User: Which surface of bacterial large ribosomal subunit protein uL30 does this nanobody cover?

Target: MWYLTDKKAKAMGKIRITQIRSQINRPKNQKLTLEALGLKKNQQSVEHEETPQIKGMVNKVKHLVKVENV

Starting nanobody: EVQLLESGGGEVQPGGSLRLSCAASGFTGTFPMMSWYRQAPGKQREWVSTIIKGGDTFYAESVKGRFTISRDNAKNTLYLQMSSLRAEDTAVYYCAAIVIVPGPPGSPIGISKDYWGQGTLVTVKP

In silico complex, binder last:
Amino acid sequence: MWYLTDKKAKAMGKIRITQIRSQINRPKNQKLTLEALGLKKNQQSVEHEETPQIKGMVNKVKHLVKVENV
Amino acid sequence: EVQLLESGGGEVQPGGSLRLSCAASGFTGTFPMMSWYRQAPGKQREWVSTIIKGGDTFYAESVKGRFTISRDNAKNTLYLQMSSLRAEDTAVYYCAAIVIVPGPPGSPIGISKDYWGQGTLVTVKP
């Protein structure tokens, strides 16, 4: 997807990722993925560019987060 | 000021291997995410691979099984081991690093900030 648009024009927008379920008792790779996104606690939010790597990371933890376009 | 410096590019025959390095300075601690991107002549820059804090890795489909991303946290250095190189891998390869910073005052939302290197050229001869 990234390669399909003019990246200098910022064709893709930002997404807001909110942790909605606890990472306690989750596999370590899921916890580390949330922390790399910038999430440590329920109800925390971060904004990222919607890039292929961010989408891949969100997919790994999609059951723990809510994603909104901003 | 964060600075990223790529090295290790050069010419190689098809099927060959190269290891790229990206030395990071101006940041204390470990970046949450570091990535490689590439831009071939006349084409858009494309994502190649990402490593996150904790060691999980992600790859573009075009490089899976051929490229390996890694990093040395003690040296703040990112690596890309490329093997089975093809002519279509010819590009300038860029290192990128992402940190999460506080958003505007009064906002509880963190925001990502990207840093980019200047690139290193990889040429795979026809």

Model: It covers a helical face, using CDR1, CDR2 and framework residues, and an adjoining strand, which pairs with the CDR3 backbone. Structures and binding outcomes here are all predictions drawn from modeled interfaces, not measurements. Numbering is sequential along each chain, and every replacement is in the nanobody.

User: What do G110I and S112K do in CDR3?

Model: Predicted affinity is about the same. I110 gains packing against target V46, but both positions lose their backbone hydrogen bonds to target E47. K112 only grazes target H48, and the pose shifts.

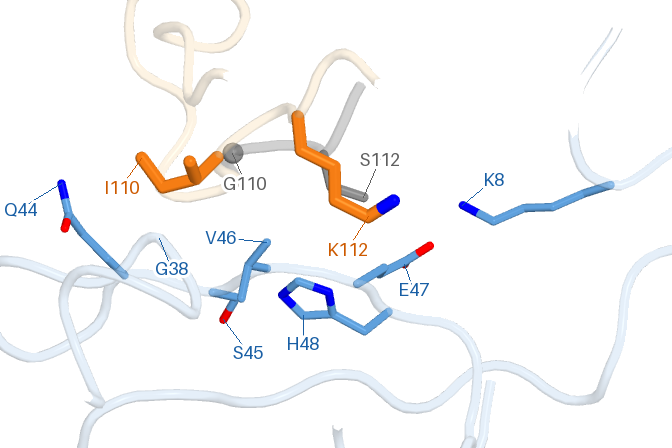
G110I and S112K near target S45 to H48, with old side chains gray, new ones orange and target residues blue. These views use one predicted model apiece and draw its polar contacts as dashes; the discussion ignores those that don't recur across predictions.

User: And I109V?

Model: The predicted effect is neutral. Valine is one carbon smaller, yet reaches the same target strand residues: R16, S45, V46 and E47.

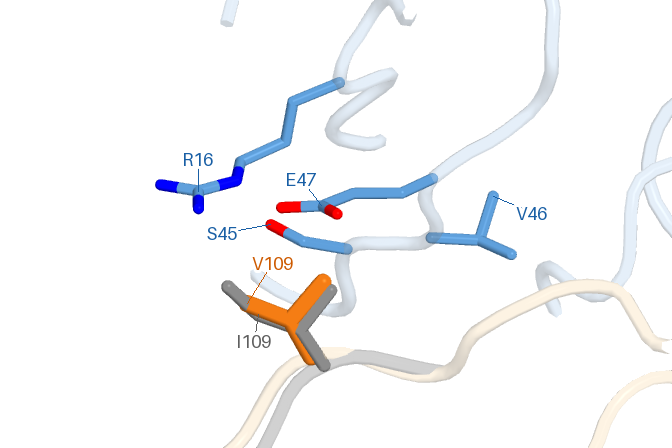
I109V beside target R16, S45, V46 and E47.

User: What about T50L with I100S?

Model: Predicted binding hardly changes. In CDR2, L50 keeps target Q53 and adds M57. In CDR3, S100 trades packing against target L37 for a hydrogen bond to its backbone.

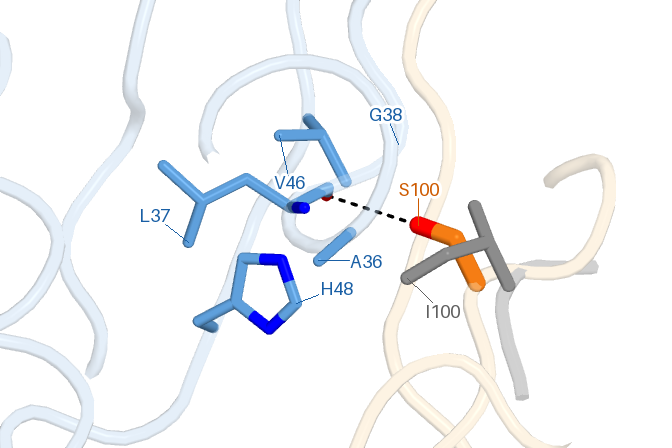
I100S near target L37 and G38.

User: How does I52M with I109K fare?

Model: This variant is predicted to diminish binding. Originally, I52 in CDR2 rests against target T33, A36 and M57, and I109 lies along the strand. No reliable pose emerges to show which replacement is responsible.

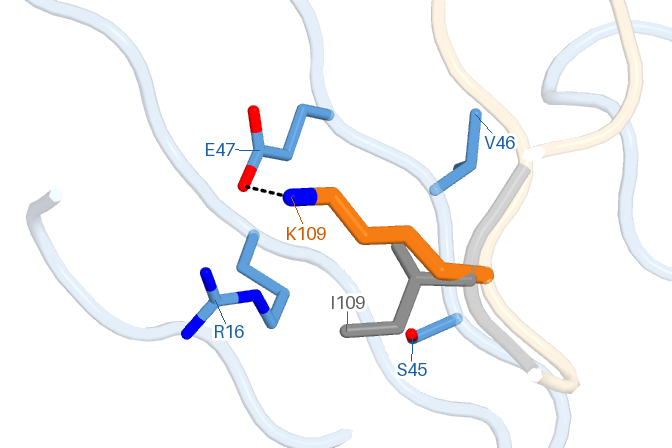
I109K near target R16 and E47.

User: What about F58Y with I100D?

Model: Predicted affinity is lower, and the pose is uncertain. F58 in CDR2 normally contacts target M57 and K60, while I100 meets target L37. A charge beside that leucine may be costly, but the two replacements are not separated.

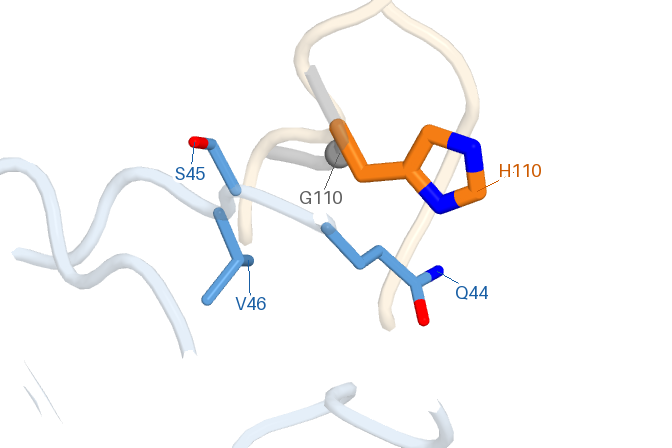
G110H near target Q44, S45 and V46.

User: Taking a step back, what does G54D with G110H do to the starting design?

Model: Its predicted effect is neutral. D54 in CDR2 only brushes target L32, as glycine does. H110 keeps the backbone bonds to target S45 and E47 and adds packing against V46, so a side chain appears to fit here. Like F58Y with I100D, it leaves the start as the running best.

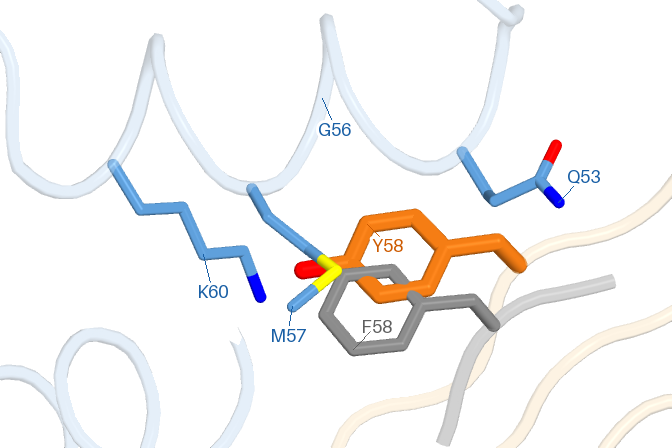
F58Y near target M57 and K60.

User: What does I52T do alone?

Model: It is predicted to diminish binding. Its pose is too uncertain to read, but smaller, polar threonine plausibly covers target A36 and M57 less well than isoleucine.

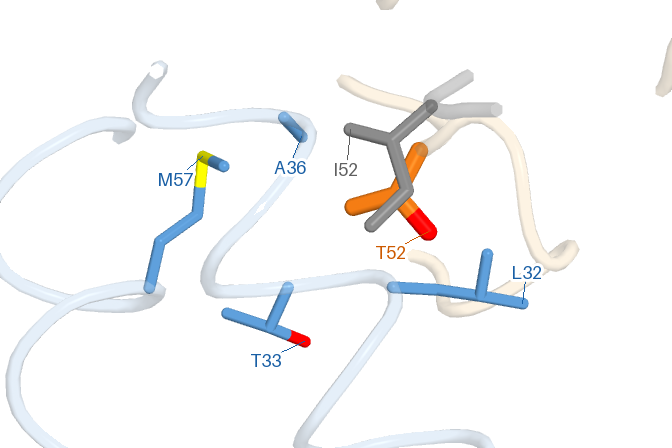
I52T near target T33, A36 and M57.

User: And P32F with G110Q?

Model: The predicted effect is negative, with no dependable pose. P32 in CDR1 sits against target A36, where phenylalanine might be too bulky, though glutamine's role at the strand cannot be excluded.

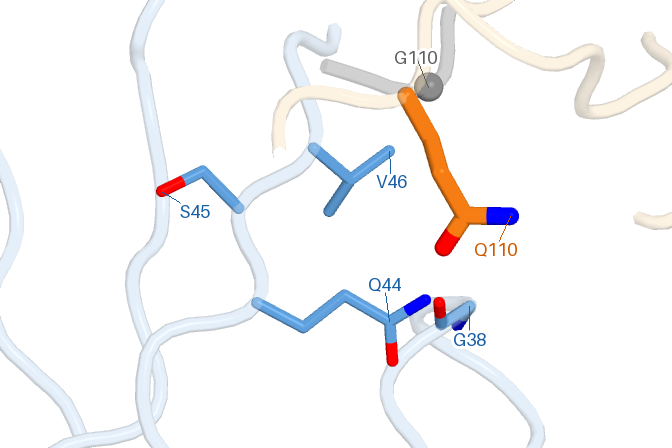
G110Q near target Q44, S45 and V46.

User: What about G54E with I111R?

Model: Predicted affinity stays level. E54 finds no lasting contact, and R111 only skims target V46 and E47, giving up isoleucine's packing against E47. Neither side chain seems to carry much of the interface.

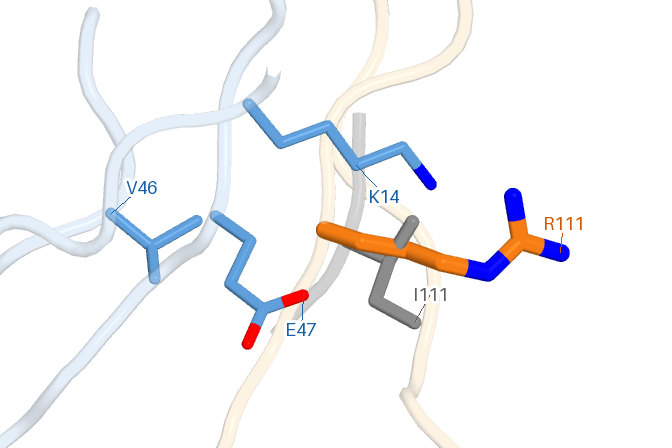
I111R near target V46 and E47.

User: How about P32V with D56T?

Model: Little change in binding is predicted. Valine preserves proline's contact with target A36. In CDR2, D56 lightly touches target N29, T33 and K60, and threonine is similarly loose beside N29 and L32.

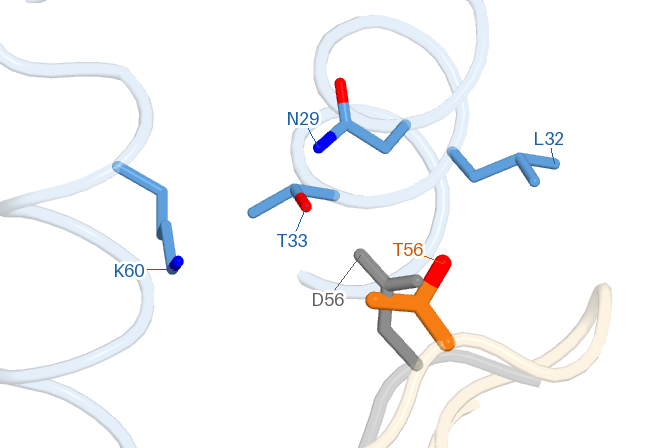
D56T near target N29 and L32.

User: And D56L?

Model: It is predicted to boost binding greatly, and becomes the running best. Leucine settles against target N29, which aspartate only grazes, and binder I52 gains contact with target L32. Since the threonine variant also removes the charge without benefit, leucine's longer nonpolar reach probably matters.

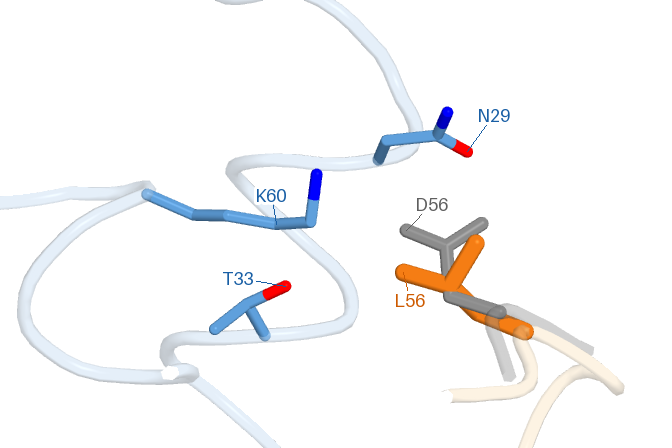
D56L near target N29, T33 and K60.

User: With L56 kept, what do I100V and G110L do?

Model: Predicted affinity is higher, so both join the running best. V100 keeps target G38 and exchanges L37 for V46. L110 retains the backbone bonds to target S45 and E47 while adding packing against Q44 and V46, although binder I111 loosens from target E47. The pair may help by jointly covering that nonpolar valine on the strand.

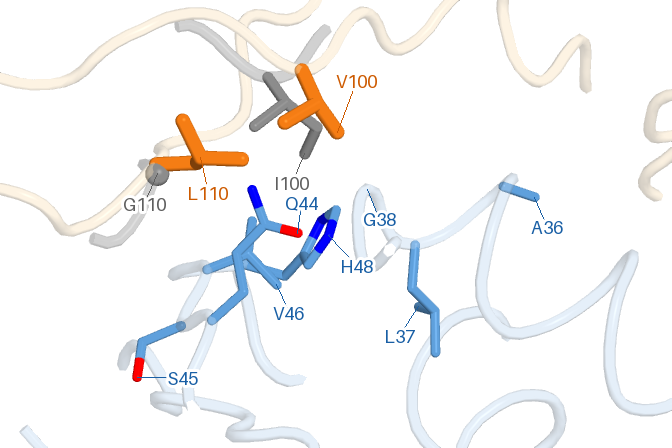
I100V and G110L near target G38, Q44 and V46.

User: What about M33W with V100N?

Model: The predicted effect is strongly negative. In CDR1, W33 hydrogen-bonds to the backbone of target A36 and reaches Q53, but loses methionine's contact with M57. N100 gives up packing against target G38 and V46, and binder L110 loses target Q44. The new hydrogen bond apparently cannot repay the lost packing, though either replacement could dominate.

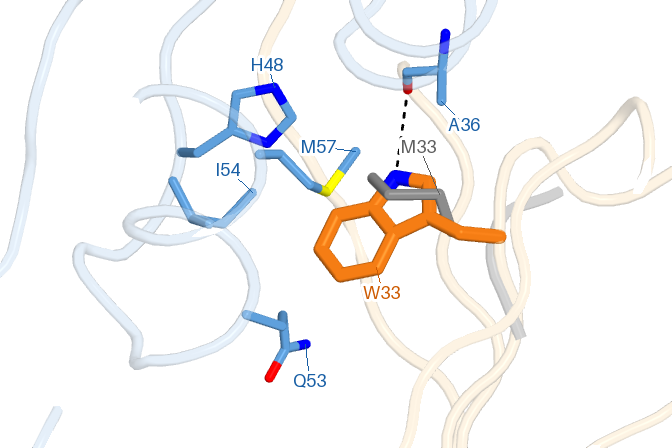
M33W near target A36, Q53, I54 and M57.

User: And I52T with I109V?

Model: Predicted affinity is lower than for the running best. T52 keeps target A36 but loses L32 and M57, whereas V109 keeps its strand contacts. Together with the single replacements, this points to I52T.

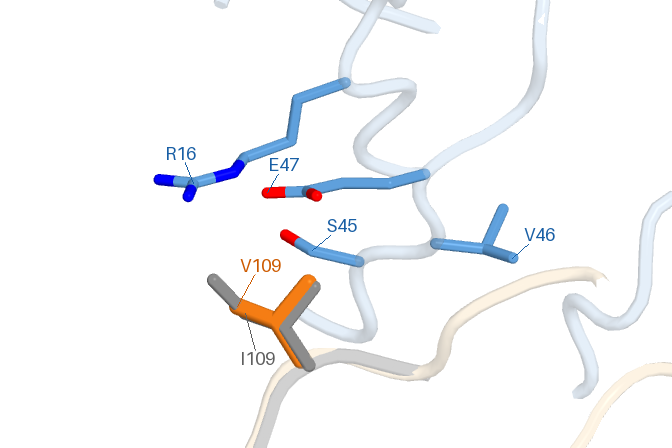
I109V beside target R16 and S45 to E47.

User: How does T50N with F58Y fare?

Model: The pair is predicted to diminish binding. N50 sits more closely against target Q53, and Y58 adds a hydrogen bond to target T33 while keeping M57 and K60. Binder M33 loses target A36, but the contacts do not clearly explain the decline.

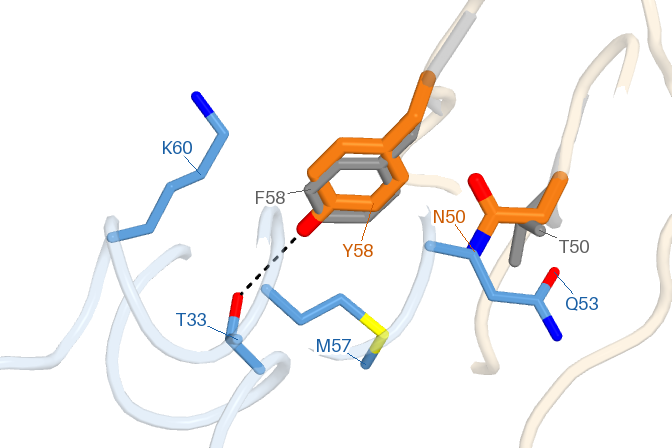
F58Y and T50N near target T33, Q53, M57 and K60.

User: What about I111L?

Model: Predicted binding is essentially unchanged. Leucine rests against target E47, which isoleucine now only brushes, again suggesting that this side-chain contact counts for little.

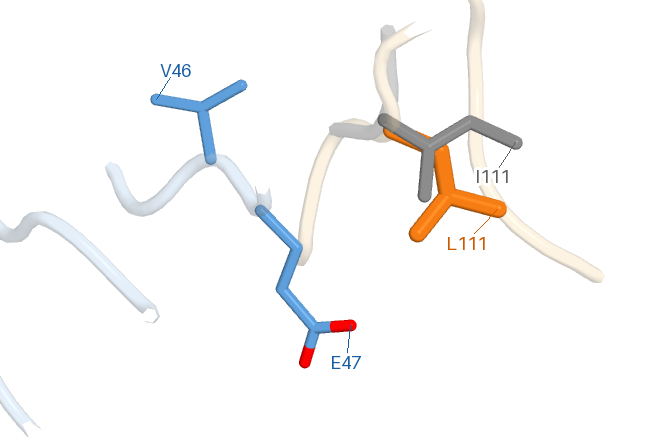
I111L beside target V46 and E47.

User: And S112R?

Model: Predicted affinity is far lower. Arginine keeps packing against target H48 and hydrogen-bonds to it, but serine's backbone bond to target E47 disappears. Disrupted strand pairing is a plausible cause. The earlier variant containing S112K loses that bond without a net penalty, however, so the cost may depend on the surrounding residues and pose.

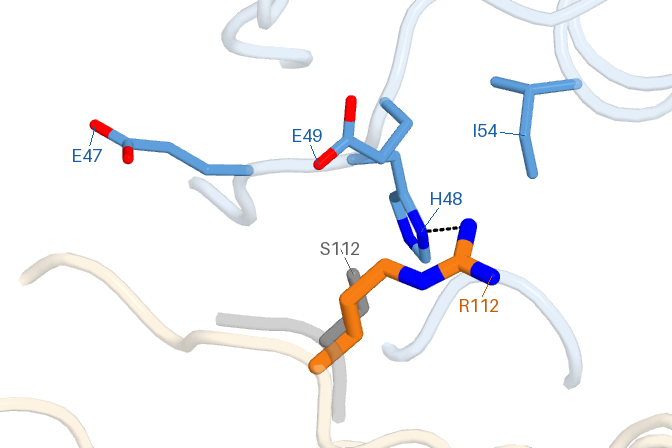
S112R near target E47 and H48.

User: What do M33I and F58D do?

Model: Their predicted effect is positive, and both enter the running best. I33 keeps target A36 and M57 while releasing I54. D58 exchanges aromatic packing against target M57 and K60 for a salt bridge with K60. Charge pairing may suit this edge of the helix, but neither replacement can be credited alone.

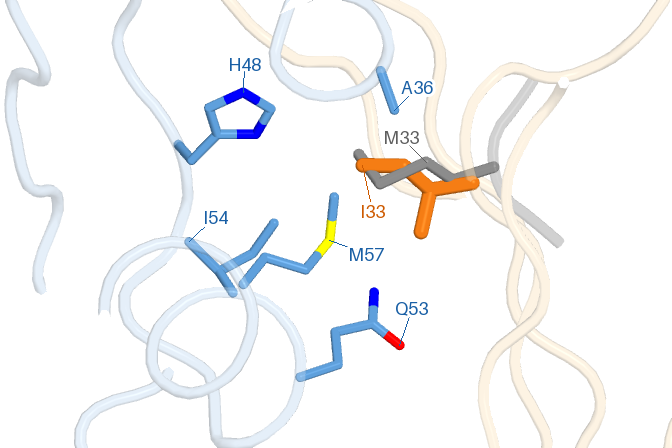
M33I near target A36, I54 and M57.

User: And V100I with L110G?

Model: Predicted affinity is about equal, so the running best stands. I100 moves from target G38 and V46 to L37 and H48. G110 keeps only the backbone bond to target E47. Binder I109 loses most of its strand contacts, while binder P108 picks up target S45 and V46, a rearrangement that may compensate.

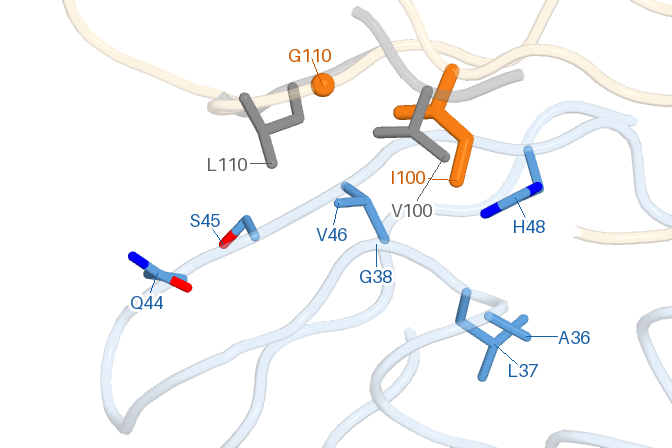
V100I and L110G near target L37, S45, V46 and H48.

User: Which design is best overall, and what does this target want?

Model: The best carries M33I, D56L, F58D, I100V and G110L, with a confidently modeled interface and much higher predicted affinity than the start.

Its sequence: EVQLLESGGGEVQPGGSLRLSCAASGFTGTFPIMSWYRQAPGKQREWVSTIIKGGLTDYAESVKGRFTISRDNAKNTLYLQMSSLRAEDTAVYYCAAIVVVPGPPGSPILISKDYWGQGTLVTVKP

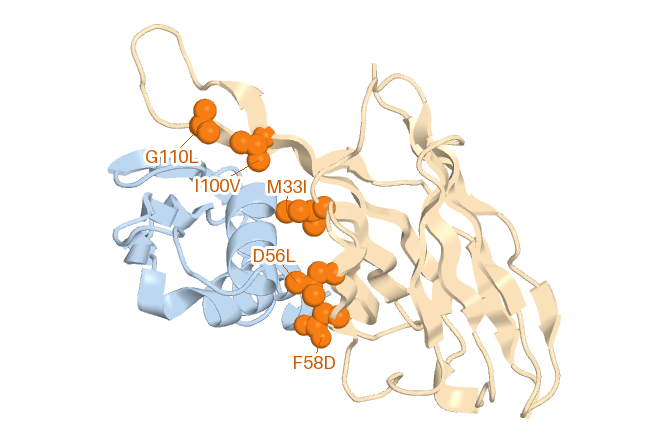
The final complex, with the target pale blue, the binder pale orange and side chains differing from the start as orange spheres.

On the helices, the predictions favor aliphatic side chains: binder I33 and I52 over target A36 and M57, and L56 against target N29, the clearest single gain. Alongside I33, they favor aspartate at binder position 58, facing target K60. Binder S35, Y37 and W47 surround target Q53, though no variant probes them.

Along the strand, they favor backbone pairing from binder positions 110 and 112 to target S45 and E47, with a small serine at 112. Binder V100 and L110 cover target V46, though their advantage depends on context. Binder positions 54 and 111 appear tolerant.

The predictions disfavor threonine at binder position 52 and arginine at 112. Less certainly, because the evidence comes from paired replacements, they also disfavor large aromatics at 32 or 33, tyrosine at 58, and aspartate or asparagine at 100.